# Side-chain replacements in a minibinder against a NifU domain protein

The starting design is a 77-residue minibinder that lays two helices against a mostly helical surface of its target, the NIF system FeS cluster assembly NifU C-terminal domain-containing protein from Coriobacteriia. All structures and outcomes here are computed, and none has been tested experimentally.

Target sequence: MAVNRELLEATLDVIRQSLQADGGDVELIDVDDDGTVTLEMTGACAGCPMSAYDMSEGIERILIEHVPGVTHVRPAMM

Starting design: SRRLMERRVAAAVRGAERNLRRAKRRFQRRMRRLLASGRHSAGDVRAVKRDFMLELLRIIDAAVDLIKQAFEDYANQ

Structure prediction before any mutation:
Amino acid sequence: MAVNRELLEATLDVIRQSLQADGGDVELIDVDDDGTVTLEMTGACAGCPMSAYDMSEGIERILIEHVPGVTHVRPAMM
Amino acid sequence: SRRLMERRVAAAVRGAERNLRRAKRRFQRRMRRLLASGRHSAGDVRAVKRDFMLELLRIIDAAVDLIKQAFEDYANQ
Repeated sequence: MAVNRELLEATLDVIRQSLQADGGDVELIDVDDDGTVTLEMTGACAGCPMSAYDMSEGIERILIEHVPGVTHVRPAMM
Repeated sequence: SRRLMERRVAAAVRGAERNLRRAKRRFQRRMRRLLASGRHSAGDVRAVKRDFMLELLRIIDAAVDLIKQAFEDYANQ
């Protein structure tokens, strides 16, 4: 099943709101034919971090559960 | 219509923004109290973070369900 790009991007908009409140962000880098989504996640929080790094497993679970076609989520290198 | 679908998606995003902001304020307050107590453990910190994560996931999950419904209703027209 191919990844639903509209739903993926709308879902990321919701997730981005949580990350931006902590000074983080998420950017969609790539979606491949196997359903692997590559995200660039950043985050900073001096003392109470709920950064993209702390949420990475939660973000993967949300995307797999709610966006048809998504099988894995991995971070962008660099 | 497509315009209706877009409005429903935008409303779901705004609702999530509001709920996430409230959840963040509760988390910050709870973490501040825990750290100020002076008798907290790493496990206590993990529990506060875990509870916040679960709340975020519930808020995001509800918003995504609304977005999915908006797309489905549009596709069925």

Binder helix 2 supplies most of the packing. Its K49, F52, M53 and L56 gather around target M50 and M55, while its L57, I60, A63 and V64 cover a patch that includes target V14, I15 and I62. Farther along, binder I67, K68 and F71 meet target E6, L7 and A10. From helix 1, binder E17 and L20 rest on target Q17, and binder R2 and K24 form salt bridges with target E6 and D22, respectively.

Each variant is made from the baseline, meaning the best design so far, and compared with it.

## V64F

For V64F, predicted binding to the target is lower. Binder V64, on helix 2, fits against target T11 and H66, whereas the phenylalanine variant cannot be placed with confidence. The ring may be too large for that space. Valine stays.

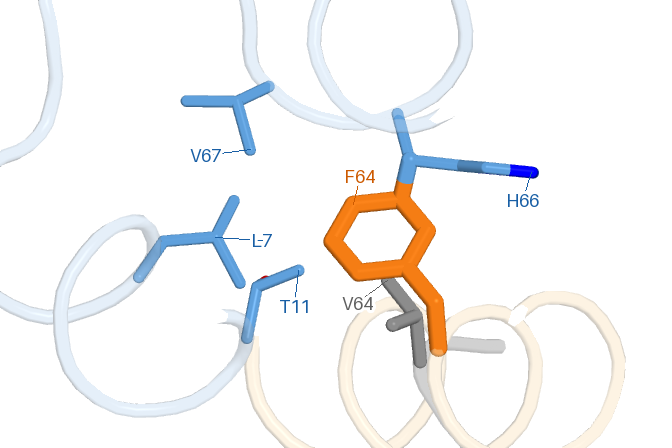
V64F, with the old side chain in gray, the new one in orange, and target L7, T11, H66 and V67 in blue. In every panel, a dashed line is a polar contact in that particular model; only those that persist from model to model count as bonds in the text.

## K49L+D61H

K49L+D61H is predicted to make a worse binder. On helix 2, K49 lies against target M50, and D61 hydrogen-bonds to target H66 despite the like charge of target E65 nearby. The variant has no reliable docking arrangement, and this comparison cannot apportion the loss between the replacements. Neither is kept.

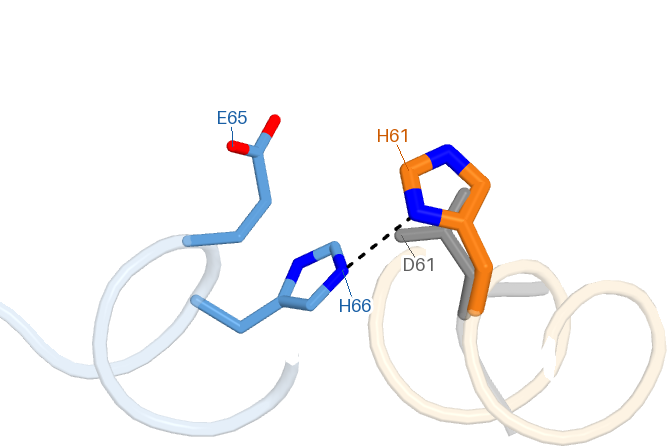
D61H beside target E65 and H66.

## I67F

Against the baseline, I67F is predicted to give a poorer binder. I67, on helix 2, contacts target A10, and with phenylalanine the binder's placement becomes uncertain. A rigid ring may fit badly so close to the target helix. Isoleucine remains.

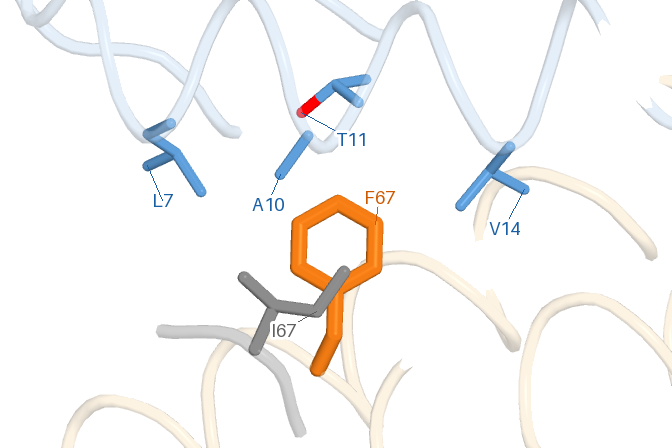
I67F with target L7, A10, T11 and V14.

## K49V

The K49V change hurts predicted binding. Lysine reaches from helix 2 to M50 in a target loop, but no dependable pose emerges with valine. A short, branched side chain may lack the necessary reach, and it is also less favorable in a helix. K49 is retained.

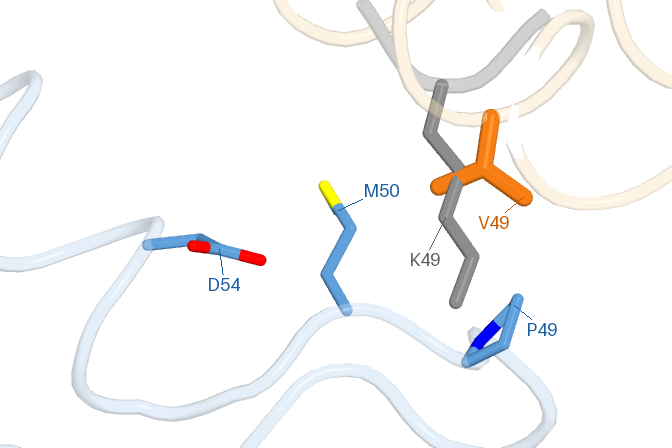
K49V near target P49, M50 and D54.

## R2M+D65G

For R2M+D65G, computed binding is about steady. Methionine gives up the helix 1 salt bridge to target E6 and finds no lasting partner, while position 65 on helix 2 only grazes target H66 with either residue.

Elsewhere, binder F52 loses target M50, and binder K49, L57 and D61 gain packing on target P49, M55 and I62, respectively. The salt bridge may be dispensable, or these shifts may offset its loss. The baseline stands.

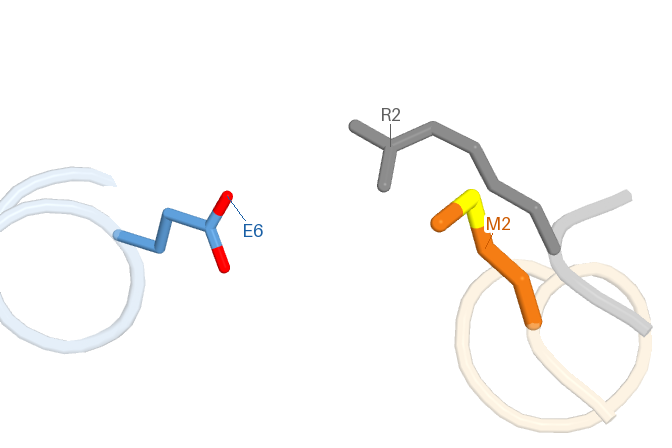
R2M beside target E6.

## A63L

A63L is expected to be a worse binder. The alanine methyl group on helix 2 sits against target V14, and the leucine variant has no trustworthy placement. This suggests a close approach with little spare room. A63 stays.

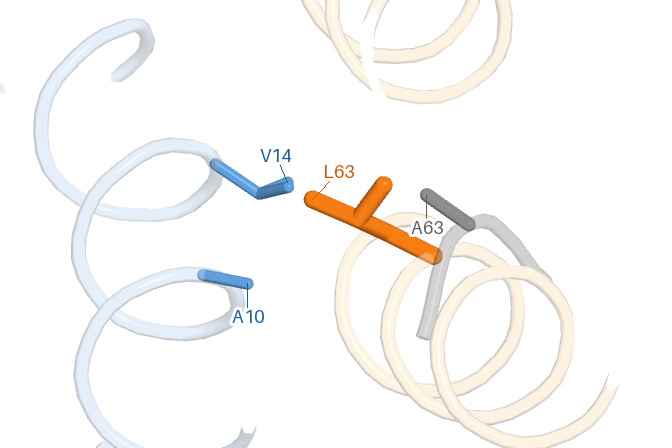
A63L laid onto the earlier design's pose, with target A10 and V14.

## K68T+F71I

Against the baseline, K68T+F71I is predicted to bind more poorly. Near the end of helix 2, both original residues touch target L7, and F71 also meets target E6. The variant's pose is uncertain. Shorter, branched side chains may leave this patch uncovered, although their separate effects are unknown. Both are set aside.

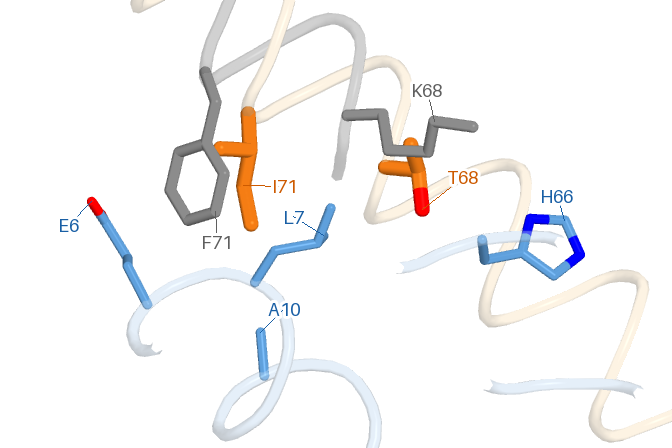
K68T+F71I with target E6, L7, A10 and H66.

## V9Y+V13L

The V9Y+V13L change greatly helps predicted binding. The helix 1 valines scarcely reach target A10 and V14. Binder Y9 now lies against target A10 and hydrogen-bonds to target D13, while binder L13 packs against target D13 and V14. The longer side chains appear to close a gap, though neither can be credited alone.

Other contacts shift too. Binder F52 gains target P49, binder V64 gains target V14, and binder K68 bonds to the backbone of target H66. Binder R2, L56 and I67 lose their respective contacts with target E6, M55 and A10. This variant becomes the baseline.

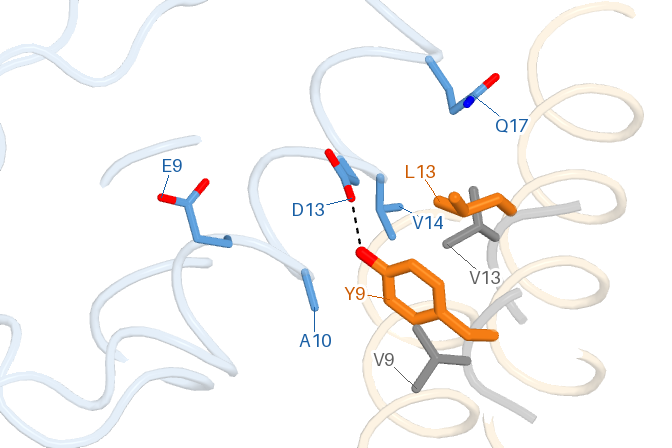
V9Y+V13L facing target E9, A10, D13, V14 and Q17.

## D61E

For D61E, modelled binding is lower. On helix 2, glutamate preserves the hydrogen bond to target H66 and adds packing there, but remains near the negative charge of target E65. Binder L13 and L56 gain contacts, while binder K68 loses its bond to the target H66 backbone. That loss may matter, but the contacts do not clearly explain the decline. D61 is retained.

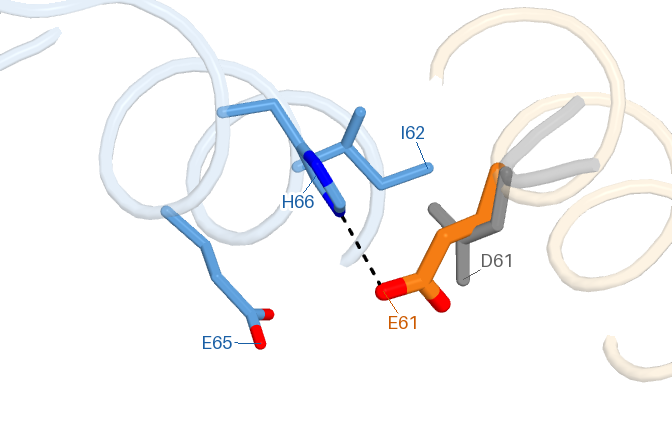
D61E with target I62, E65 and H66.

## A16N

A16N is predicted to be roughly neutral. Alanine on helix 1 only brushes target V14, whereas asparagine hydrogen-bonds to target Q17. Binder L13 also engages Q17 and binder K49 reaches target P49, but binder L57 loses target I62. The new polar contact may do little more than replace bonds to water. The replacement is not carried forward.

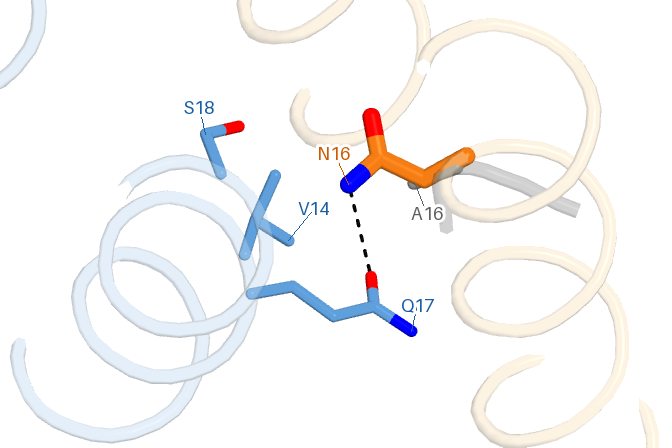
A16N near target V14, Q17 and S18.

## K68R

Against the baseline, K68R is predicted to give a far poorer binder. Lysine on helix 2 rests on target L7 and hydrogen-bonds to both the backbone and side chain of target H66. Arginine still contacts both residues but loses the backbone bond. Binder L57 also trades target I62 for M55, and binder R2 regains its salt bridge.

Since the charge is unchanged, the broad guanidinium group may simply fit less well than lysine's compact amine. The size of the drop is hard to explain from contacts alone. K68 stays.

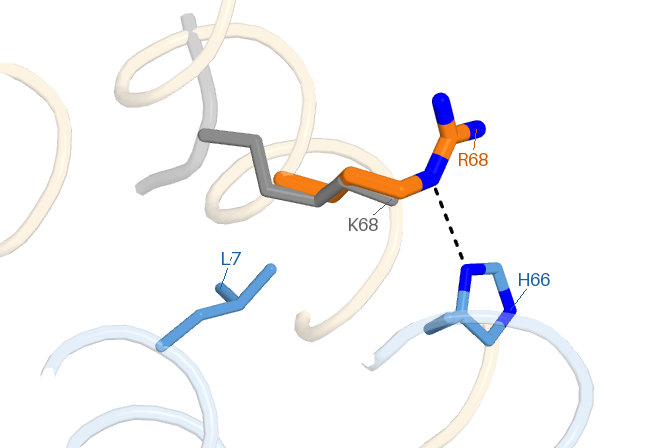
K68R beside target L7 and H66.

## L56N

The L56N change helps predicted binding. In the baseline, this helix 2 leucine makes only glancing contact with target S18. Asparagine hydrogen-bonds to that serine and packs against target M50, while binder L57 gains target M55. A smaller, polar side chain seems better matched to the serine hydroxyl. L56N joins the baseline.

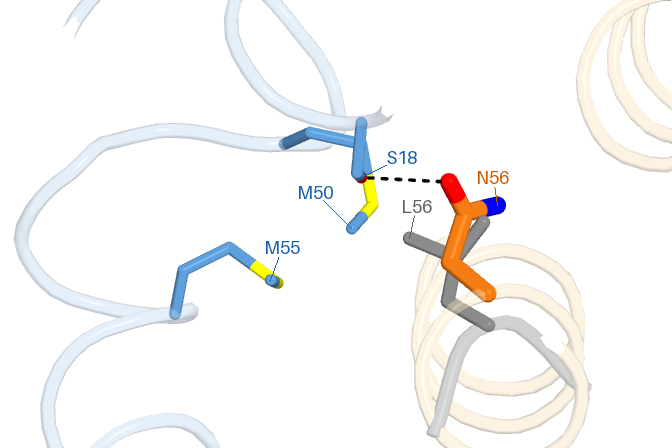
L56N with target S18, M50 and M55.

## F52Y

For F52Y, predicted binding is higher. The helix 2 ring keeps its packing on target P49 and M50, and as tyrosine it also touches and hydrogen-bonds to target D22. On helix 1, L13 and E17 gain backbone hydrogen bonds to target Q17. The benefit plausibly comes from adding a donor for the carboxylate while preserving the aromatic fit. F52Y is carried forward.

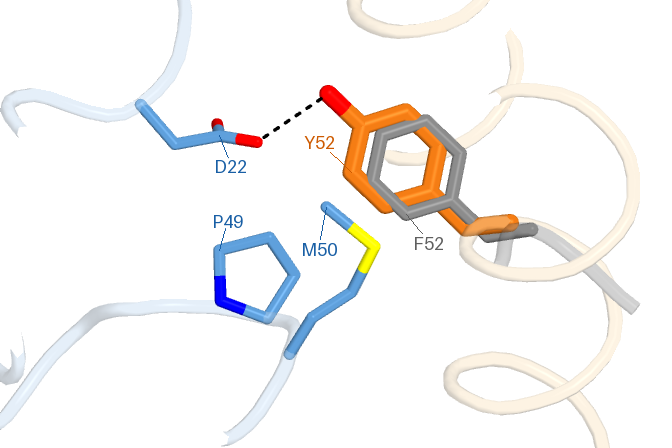
F52Y among target D22, P49 and M50.

## A16N+D65A

A16N+D65A is expected to make little difference to binding. In place of alanine's marginal contacts, N16 on helix 1 hydrogen-bonds to target Q17 and the target V14 backbone. Position 65 on helix 2 still only skims target H66.

Losses elsewhere may cancel the gain: binder E17 drops its backbone bond to target Q17, binder L57 leaves target I62, and binder K68 releases the target H66 backbone. Neither replacement is kept.

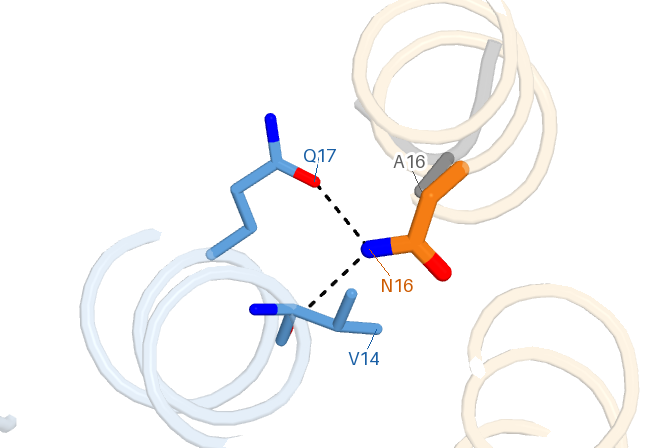
A16N with target V14 and Q17.

## D61P

Against the baseline, D61P is predicted to bind far more poorly. Proline removes the like charge near target E65, but trades the hydrogen bond with target H66 for packing alone. Binder L13 and E17 lose their backbone bonds to target Q17, although binder I67 regains target A10. Proline lacks a backbone NH and may distort helix 2, which could account for such distant effects. D61 stays.

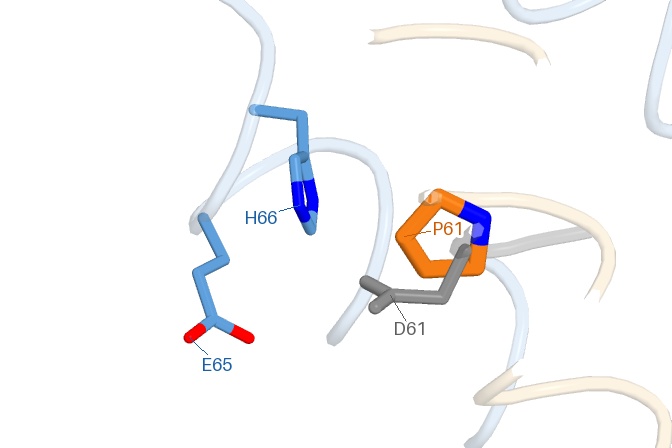
D61P beside target E65 and H66.

## F27L

The F27L change is about neutral for predicted binding. Both side chains reach from helix 1 to target P49, suggesting that this hydrophobic contact does not require a ring. The baseline keeps F27.

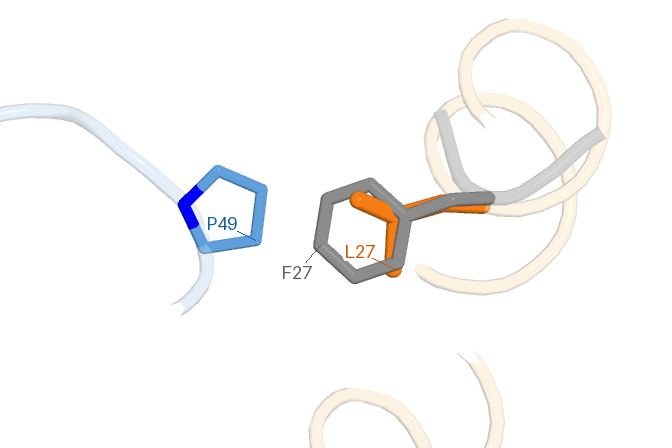
F27L next to target P49.

## V9Y+V13L+F52Y+L56N

The best design overall carries V9Y+V13L+F52Y+L56N. It is predicted to bind far better than the starting design, and its interface is modelled with confidence.

Final design: SRRLMERRYAAALRGAERNLRRAKRRFQRRMRRLLASGRHSAGDVRAVKRDYMLENLRIIDAAVDLIKQAFEDYANQ

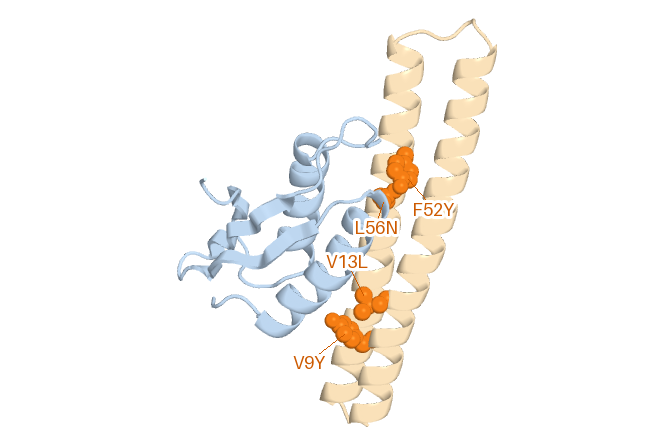
The whole final complex, with the target in pale blue, the binder in pale orange and the side chains that differ from the start as orange spheres.

On binder helix 1, the predictions favor side chains long enough to reach target A10, D13 and V14, as Y9 and L13 do together. Near the target loop, they favor polar groups with a partner in reach: binder Y52 for target D22 and binder N56 for target S18. An extra hydrogen bond is not always enough, as A16N shows, and the replacements tried at binder positions 2, 27 and 65 also change little.

Along helix 2, binder M53, L57, I60, A63, V64 and F71 carry the hydrophobic packing. The predictions favor keeping binder positions 63 and 64 small, with lysine at 49, and with aspartate at 61 and lysine at 68 to hydrogen-bond to target H66. They argue against phenylalanine at 64 or 67, shortening 68 and 71 together, proline at 61, and even the charge-preserving replacements D61E and K68R.